An antibody Fv against a heavy-metal-associated domain

The starting design is an antibody Fv that sits across a helical face and an adjoining loop of its target, a heavy-metal-associated domain-containing protein from an Ignavibacteria bacterium. All structures here are computed, and the effects on binding are predictions that no experiment has checked.

Target: MTNKYKVTGMTCSHCVAMVQKTLSGIEGLESVIVTLDPPEAEIKMNHHIEISILNSILEKAGNYKLEESENSNSKECAD

Starting design: VH: QVQLVESGGGLVKPGGSLRLSCAASGFTFSDYRMTWIRQAPGQGLEWVSYISQLGGNKYYADSVKGRFTISRDNAKNSLFLQMNSLRVEDTAVYYCARDDVVEGMDVWGQGTTVTVSS VL: DIQMTQSPSSLSASVGDRVTITCRASQSIEFFLNWYQQKPGKAPKLLIYAADKLESGVPSRFSGSGSGTDFTLTISSLQPEDFATYYCQQDTHPGIWTFGQGTRLEIK

Binder residues carry H: for the heavy chain or L: for the light chain, and target residues have no prefix. Numbering is sequential along each chain and follows no antibody scheme.

CDR-H2 wraps around target E27, hydrogen bonding to it through the side chain of H:S52 and the backbone from H:Q53 to H:G56. In CDR-H3, H:V101 and H:V102 rest against T22 and its surroundings, while H:D100 forms a salt bridge with K60. The light chain covers the helix from H14 to K21 with L:F31 and L:F32, and L:D91 pairs with K21. Each mutant is built on and compared with the best design so far, called the parent.

H:G55S with H:D100Q is predicted to be strongly deleterious. In the parent, H:G55 offers its backbone to E27 and H:D100 pairs with K60. Serine may strain a turn that suits glycine, and glutamine removes the charge facing the lysine. The mutant cannot be placed reliably on the target, so both explanations are inferences.

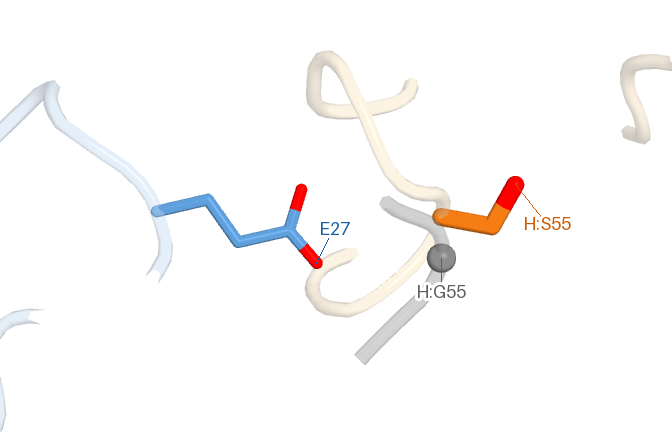
H:G55S beside target E27, with the old side chain in gray, the new in orange and target residues in blue. In every panel, a dashed line is a polar contact in that particular model; a bond that most other predictions lack is treated as absent in the text.

H:Q53H with L:F32D scores far below the parent. H:Q53 normally hydrogen bonds to the backbone of G25, and L:F32 lies over A17, M18 and K21. No dependable binding geometry emerges, but aspartate seems a poor substitute for a ring covering mostly nonpolar atoms, and histidine may not reproduce the reach of glutamine.

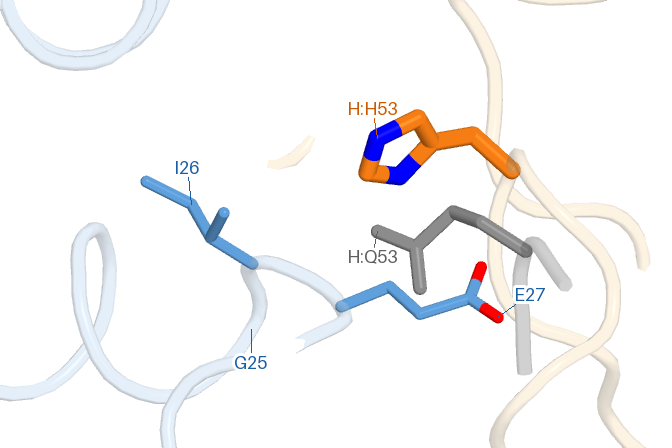
H:Q53H with target G25, I26 and E27.

With L:F31Y and L:D91Y, the modelled interaction gets much weaker. One mutation adds a hydroxyl to the ring lying against H14, A17 and M18, and the other replaces the CDR-L3 partner of K21 with a bulky, neutral group. Losing that salt bridge is a plausible cost, although the new contacts are uncertain and the effects cannot be separated.

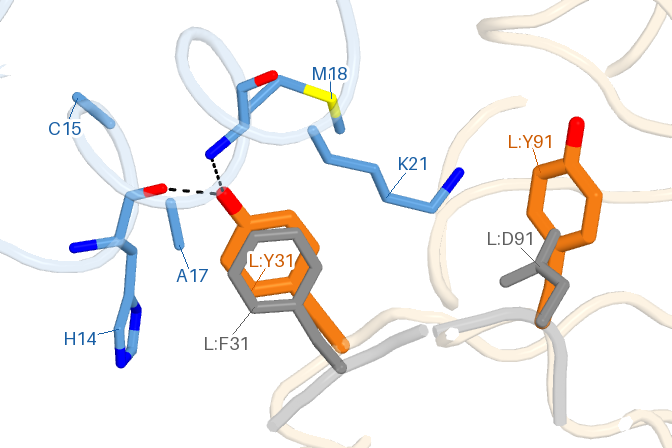
L:F31Y and L:D91Y with target H14, A17, M18 and K21.

The calculation strongly disfavors H:S52N with H:G56E. Both positions help hold E27, by side chain and backbone respectively. The model settles on no clear arrangement for the mutant. Asparagine probably alters the hydrogen bond geometry, while glutamate would bring a negative charge close to the very carboxylate the loop receives.

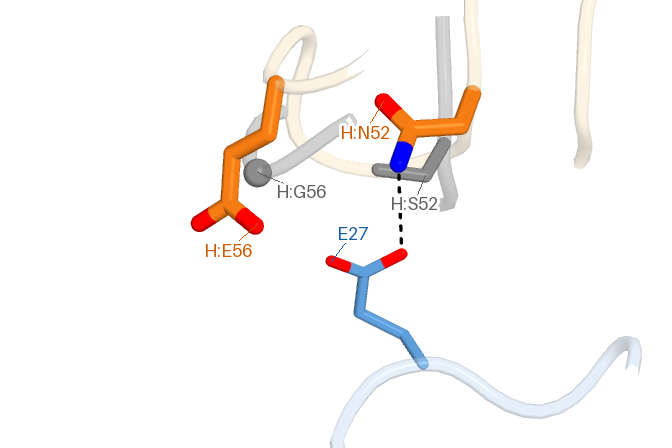
H:S52N and H:G56E around target E27.

H:R33Q with H:S52V is predicted to destabilize the complex severely. H:R33, in CDR-H1, only grazes G25, whereas H:S52 bonds directly to E27. Valine has no hydroxyl to keep that bond. With the mutant's placement unresolved, a structural role for the arginine also remains possible.

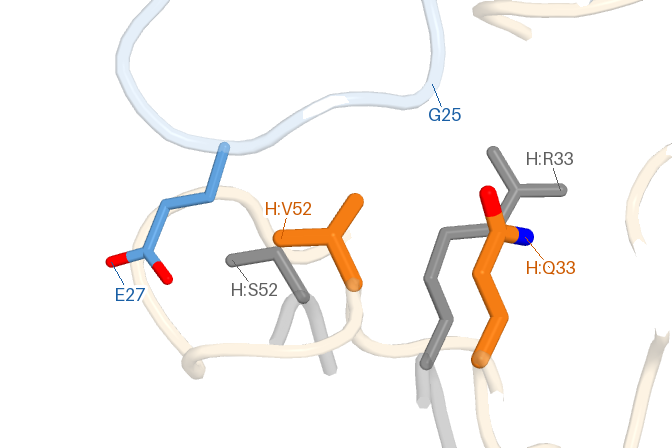
H:S52V and H:R33Q with target G25 and E27.

Combining H:L54N with H:D100E scores far below the parent. H:L54 both packs against E27 and bonds to it through the backbone, and asparagine offers less nonpolar surface. Glutamate keeps the charge that H:D100 presents to K60 but carries it farther out. Either could upset the fit, and there is no trustworthy complex to tell which.

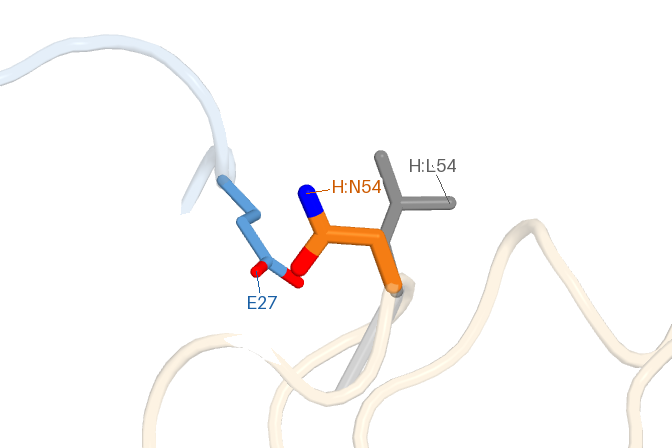
H:L54N near target E27, with the mutant superimposed on the parent's pose.

H:L54R with H:N57L is predicted to be deleterious, though less drastically. The leucine lies against E27 in the parent, and H:N57 only brushes it. An arginine near a glutamate looks attractive on paper, but the mutant has no well-defined orientation, so nothing supports a new salt bridge.

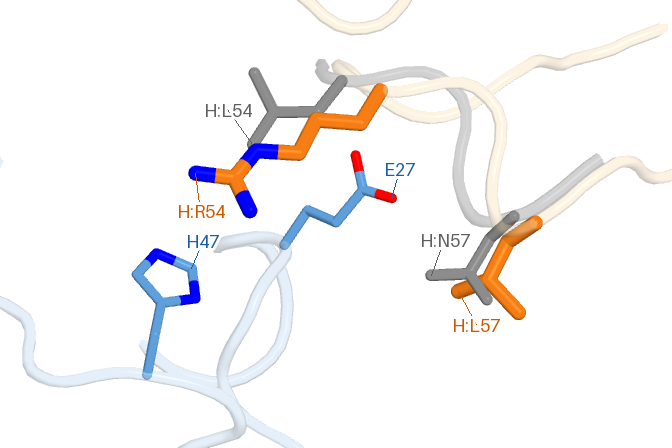
H:L54R and H:N57L with target E27 and H47.

The CDR-H1 pair H:Y32F and H:R33K makes the modelled interaction much weaker. Both are conservative mutations, and the original residues make only glancing contact, with K60 and G25 respectively. Those contacts do not explain so large a drop, or why the mutant cannot be positioned with confidence.

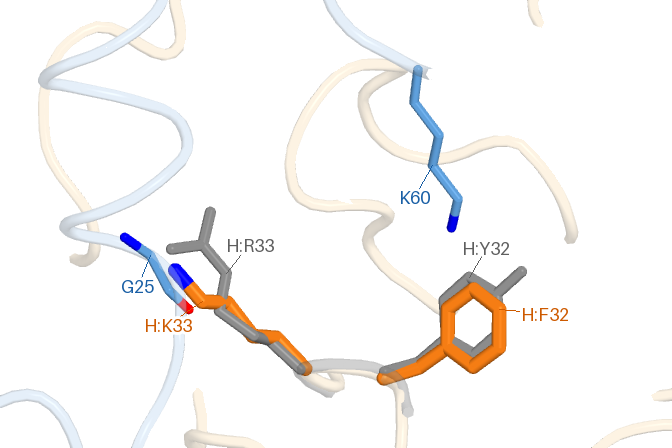
H:R33K and H:Y32F with target G25 and K60.

H:V102L with L:F32R is heavily disfavored by the calculation. H:V102 nestles against T22, K60 and A61, where the longer leucine may not fit. Arginine at L:32 would replace the flat cover over A17, M18 and K21 with a positive charge beside a lysine. This reasoning rests on the parent, since the mutant's geometry is unreliable.

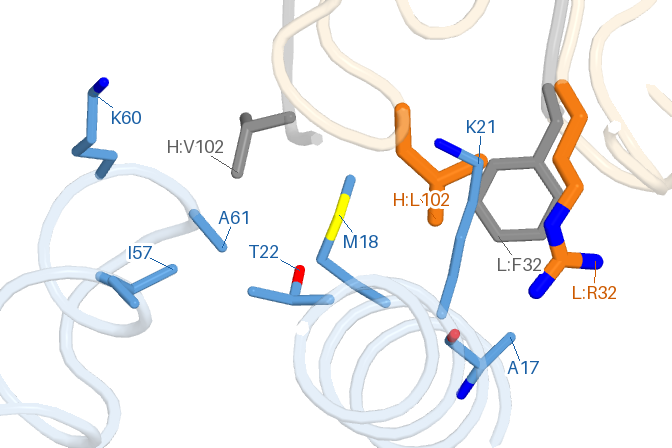
H:V102L and L:F32R overlaid on the parent's pose, with target A17, M18, K21, T22, K60 and A61.

Pairing H:Q53K with H:V102L is also predicted to be strongly deleterious. Lysine removes the amide that bonds to the G25 backbone, and again no convincing complex forms. The shared leucine raises the suspicion that the site by T22 and A61 prefers valine, but that mutation has a partner both times.

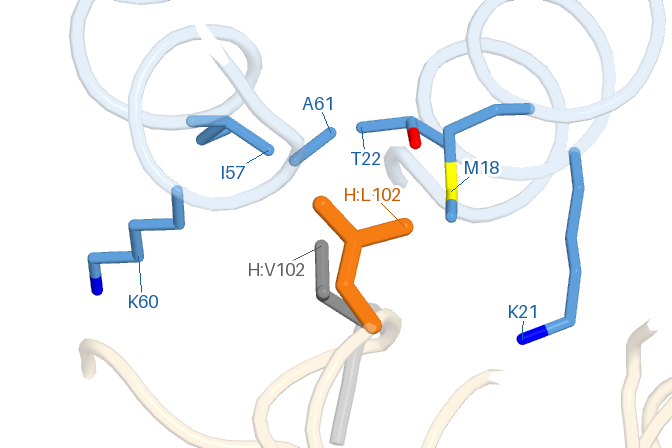
H:V102L among target M18, K21, T22, I57, K60 and A61.

H:Q53R with L:E30Q scores far below the parent. L:E30 merely skims A17, so the more obvious disturbance is at H:Q53, which fits against G25 and E27. Arginine may be too large there despite its complementary charge, although the model leaves its contacts undetermined.

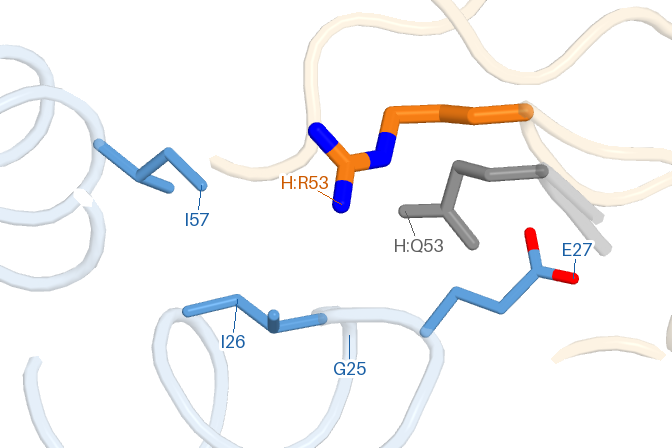
H:Q53R with target G25, I26, E27 and I57.

With L:F31M and L:P94N, the modelled interaction gets stronger. Methionine keeps the packing against H14 and M18 and gives up that against A17. In CDR-L3, L:P94 has no persistent target contact, while the asparagine lightly touches K21, S24 and G25. A flexible side chain may follow the helix better than a ring, and removing proline may let the loop relax. Both mutations are carried forward in the new parent.

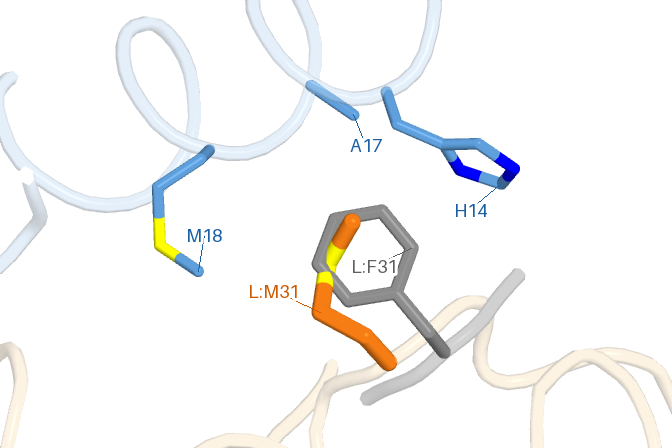
L:F31M with target H14, A17 and M18.

H:S52R with L:Y49D is predicted to destabilize the complex. Arginine still lies against E27, but it trades the serine's hydrogen bond to that residue for bonds to the backbone of S24 and I26. Framework position L:49 loses its faint contact with K60, and L:M31 no longer packs against M18. The new bonds apparently do not repay these losses.

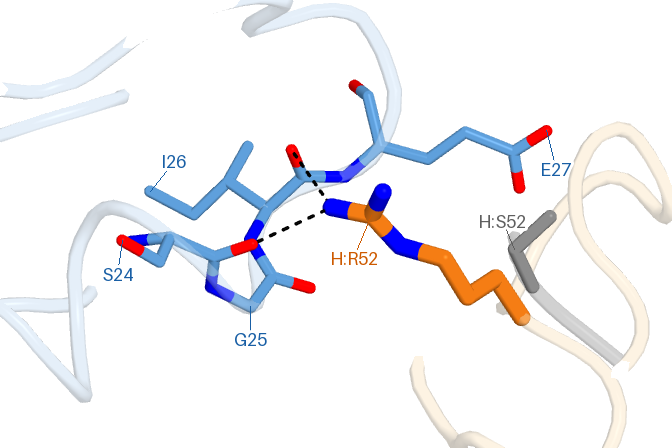
H:S52R with target S24, G25, I26 and E27.

The double glycine mutant, H:S52G with H:Q53G, is strongly disfavored by the calculation. The hydrogen bonds from these positions to E27 and G25 disappear, and both glycines are left just brushing E27. H:N57 picks up packing and a backbone bond with E27, and L:M31 reaches A17, but this seems poor compensation. Extra glycines may also leave the loop too mobile.

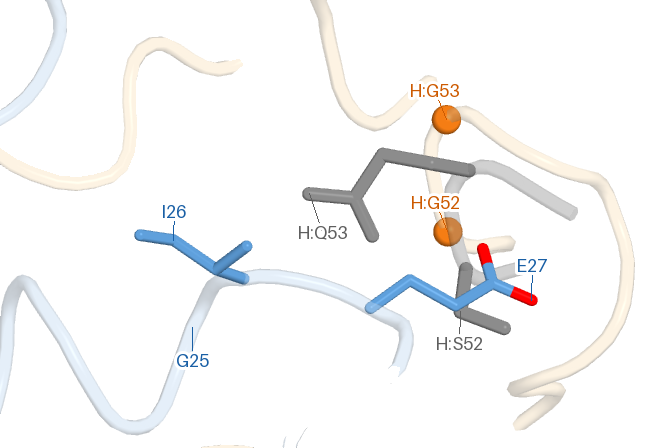
H:Q53G and H:S52G with target G25, I26 and E27.

L:E30S with L:A50V is predicted to be about neutral. Serine grazes A17 much as glutamate does. Valine in CDR-L2 turns a marginal contact with M18 into proper packing, and L:M31 gains contact with A17. The added packing brings no clear net benefit in the model, and neither mutation is kept.

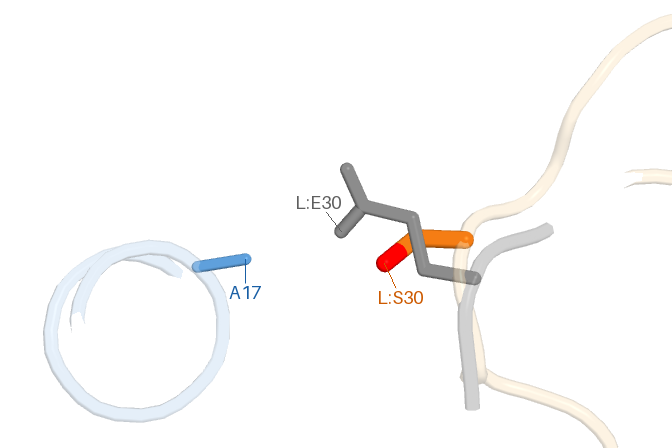
L:E30S beside target A17.

H:V101I with L:E30I is predicted to stabilize the complex. H:I101 retains the backbone hydrogen bond to K21 and the packing against T22 and G25, and it now reaches I26 as well. L:I30 lies against H14 and A17, where glutamate hardly engages the target. Each extends nonpolar contact without sacrificing a polar bond to the target, so either or both may account for the gain. This mutant becomes the parent.

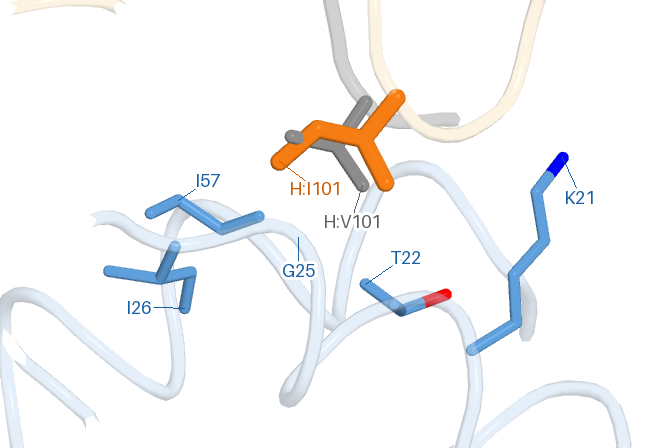
H:V101I with target K21, T22, G25, I26 and I57.

H:Y32L with H:D100G scores below that parent. The salt bridge from H:D100 to K60 is lost, along with the tyrosine's light touch on the same lysine, and neither replacement makes a lasting target contact. Leaving K60 without its counter-charge is the simplest explanation, though glycine could also loosen CDR-H3.

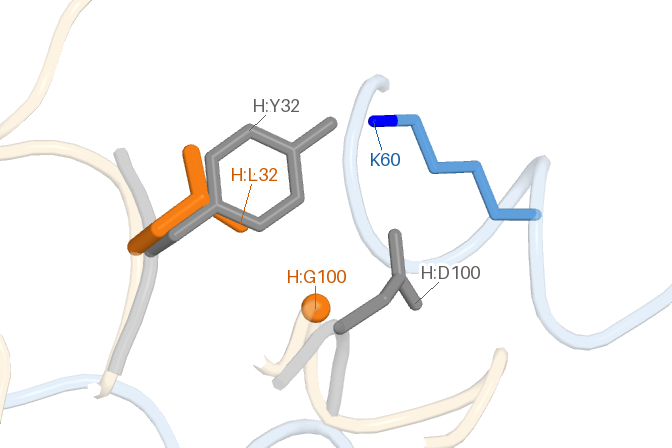
H:D100G and H:Y32L near target K60.

The reversion L:M31F, together with L:H93T, weakens the modelled interaction. Phenylalanine meets H14 and M18 just as methionine does, and L:93 has no sustained contact before or after, so the contacts offer no explanation. The result fits a preference for methionine at L:31, but an indirect effect through CDR-L3 cannot be excluded. The parent is retained.

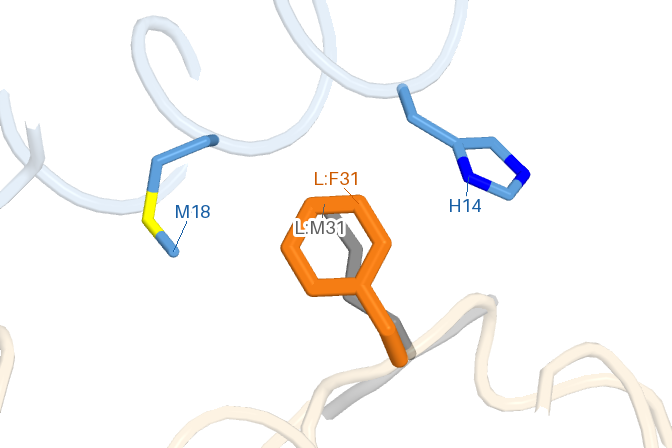
L:M31F with target H14 and M18.

The best design overall carries H:V101I, L:E30I, L:F31M and L:P94N. It scores far above the starting design, and its interface is predicted with moderate confidence.

Final design: VH: QVQLVESGGGLVKPGGSLRLSCAASGFTFSDYRMTWIRQAPGQGLEWVSYISQLGGNKYYADSVKGRFTISRDNAKNSLFLQMNSLRVEDTAVYYCARDDIVEGMDVWGQGTTVTVSS VL: DIQMTQSPSSLSASVGDRVTITCRASQSIIMFLNWYQQKPGKAPKLLIYAADKLESGVPSRFSGSGSGTDFTLTISSLQPEDFATYYCQQDTHNGIWTFGQGTRLEIK

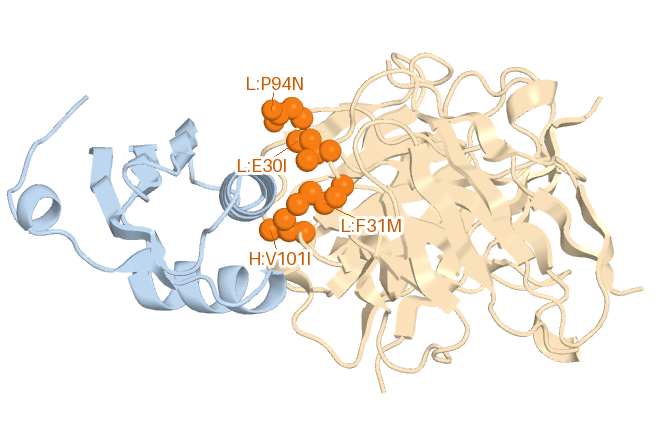
The whole final complex, with the target in pale blue, the binder in pale orange and side chains that differ from the start as orange spheres.

The predictions favor a binder that holds E27 in a close-fitting CDR-H2 loop, with a small hydroxyl at H:52, a glutamine at H:53 reaching the G25 backbone, leucine at H:54, and glycines at H:55 and H:56 lending their backbones. They also favor an acidic partner for each interface lysine, H:D100 for K60 and L:D91 for K21. Around these polar anchors, the preferred side chains are nonpolar: isoleucine at H:101 against T22, G25 and I26, valine at H:102 by T22 and A61, and isoleucine, methionine and phenylalanine at L:30, L:31 and L:32 along the helix from H14 to K21.

Because the mutations come in pairs, each single-position preference is an inference. With that caution, the calculations argue against crowding E27 with long basic side chains, placing an acid beside it, or stripping H:52 and H:53 down to glycine. They likewise disfavor putting a charge at L:32, enlarging H:102 to leucine, or replacing either aspartate. What they favor is extending nonpolar packing while keeping the hydrogen bonds and salt bridges in place.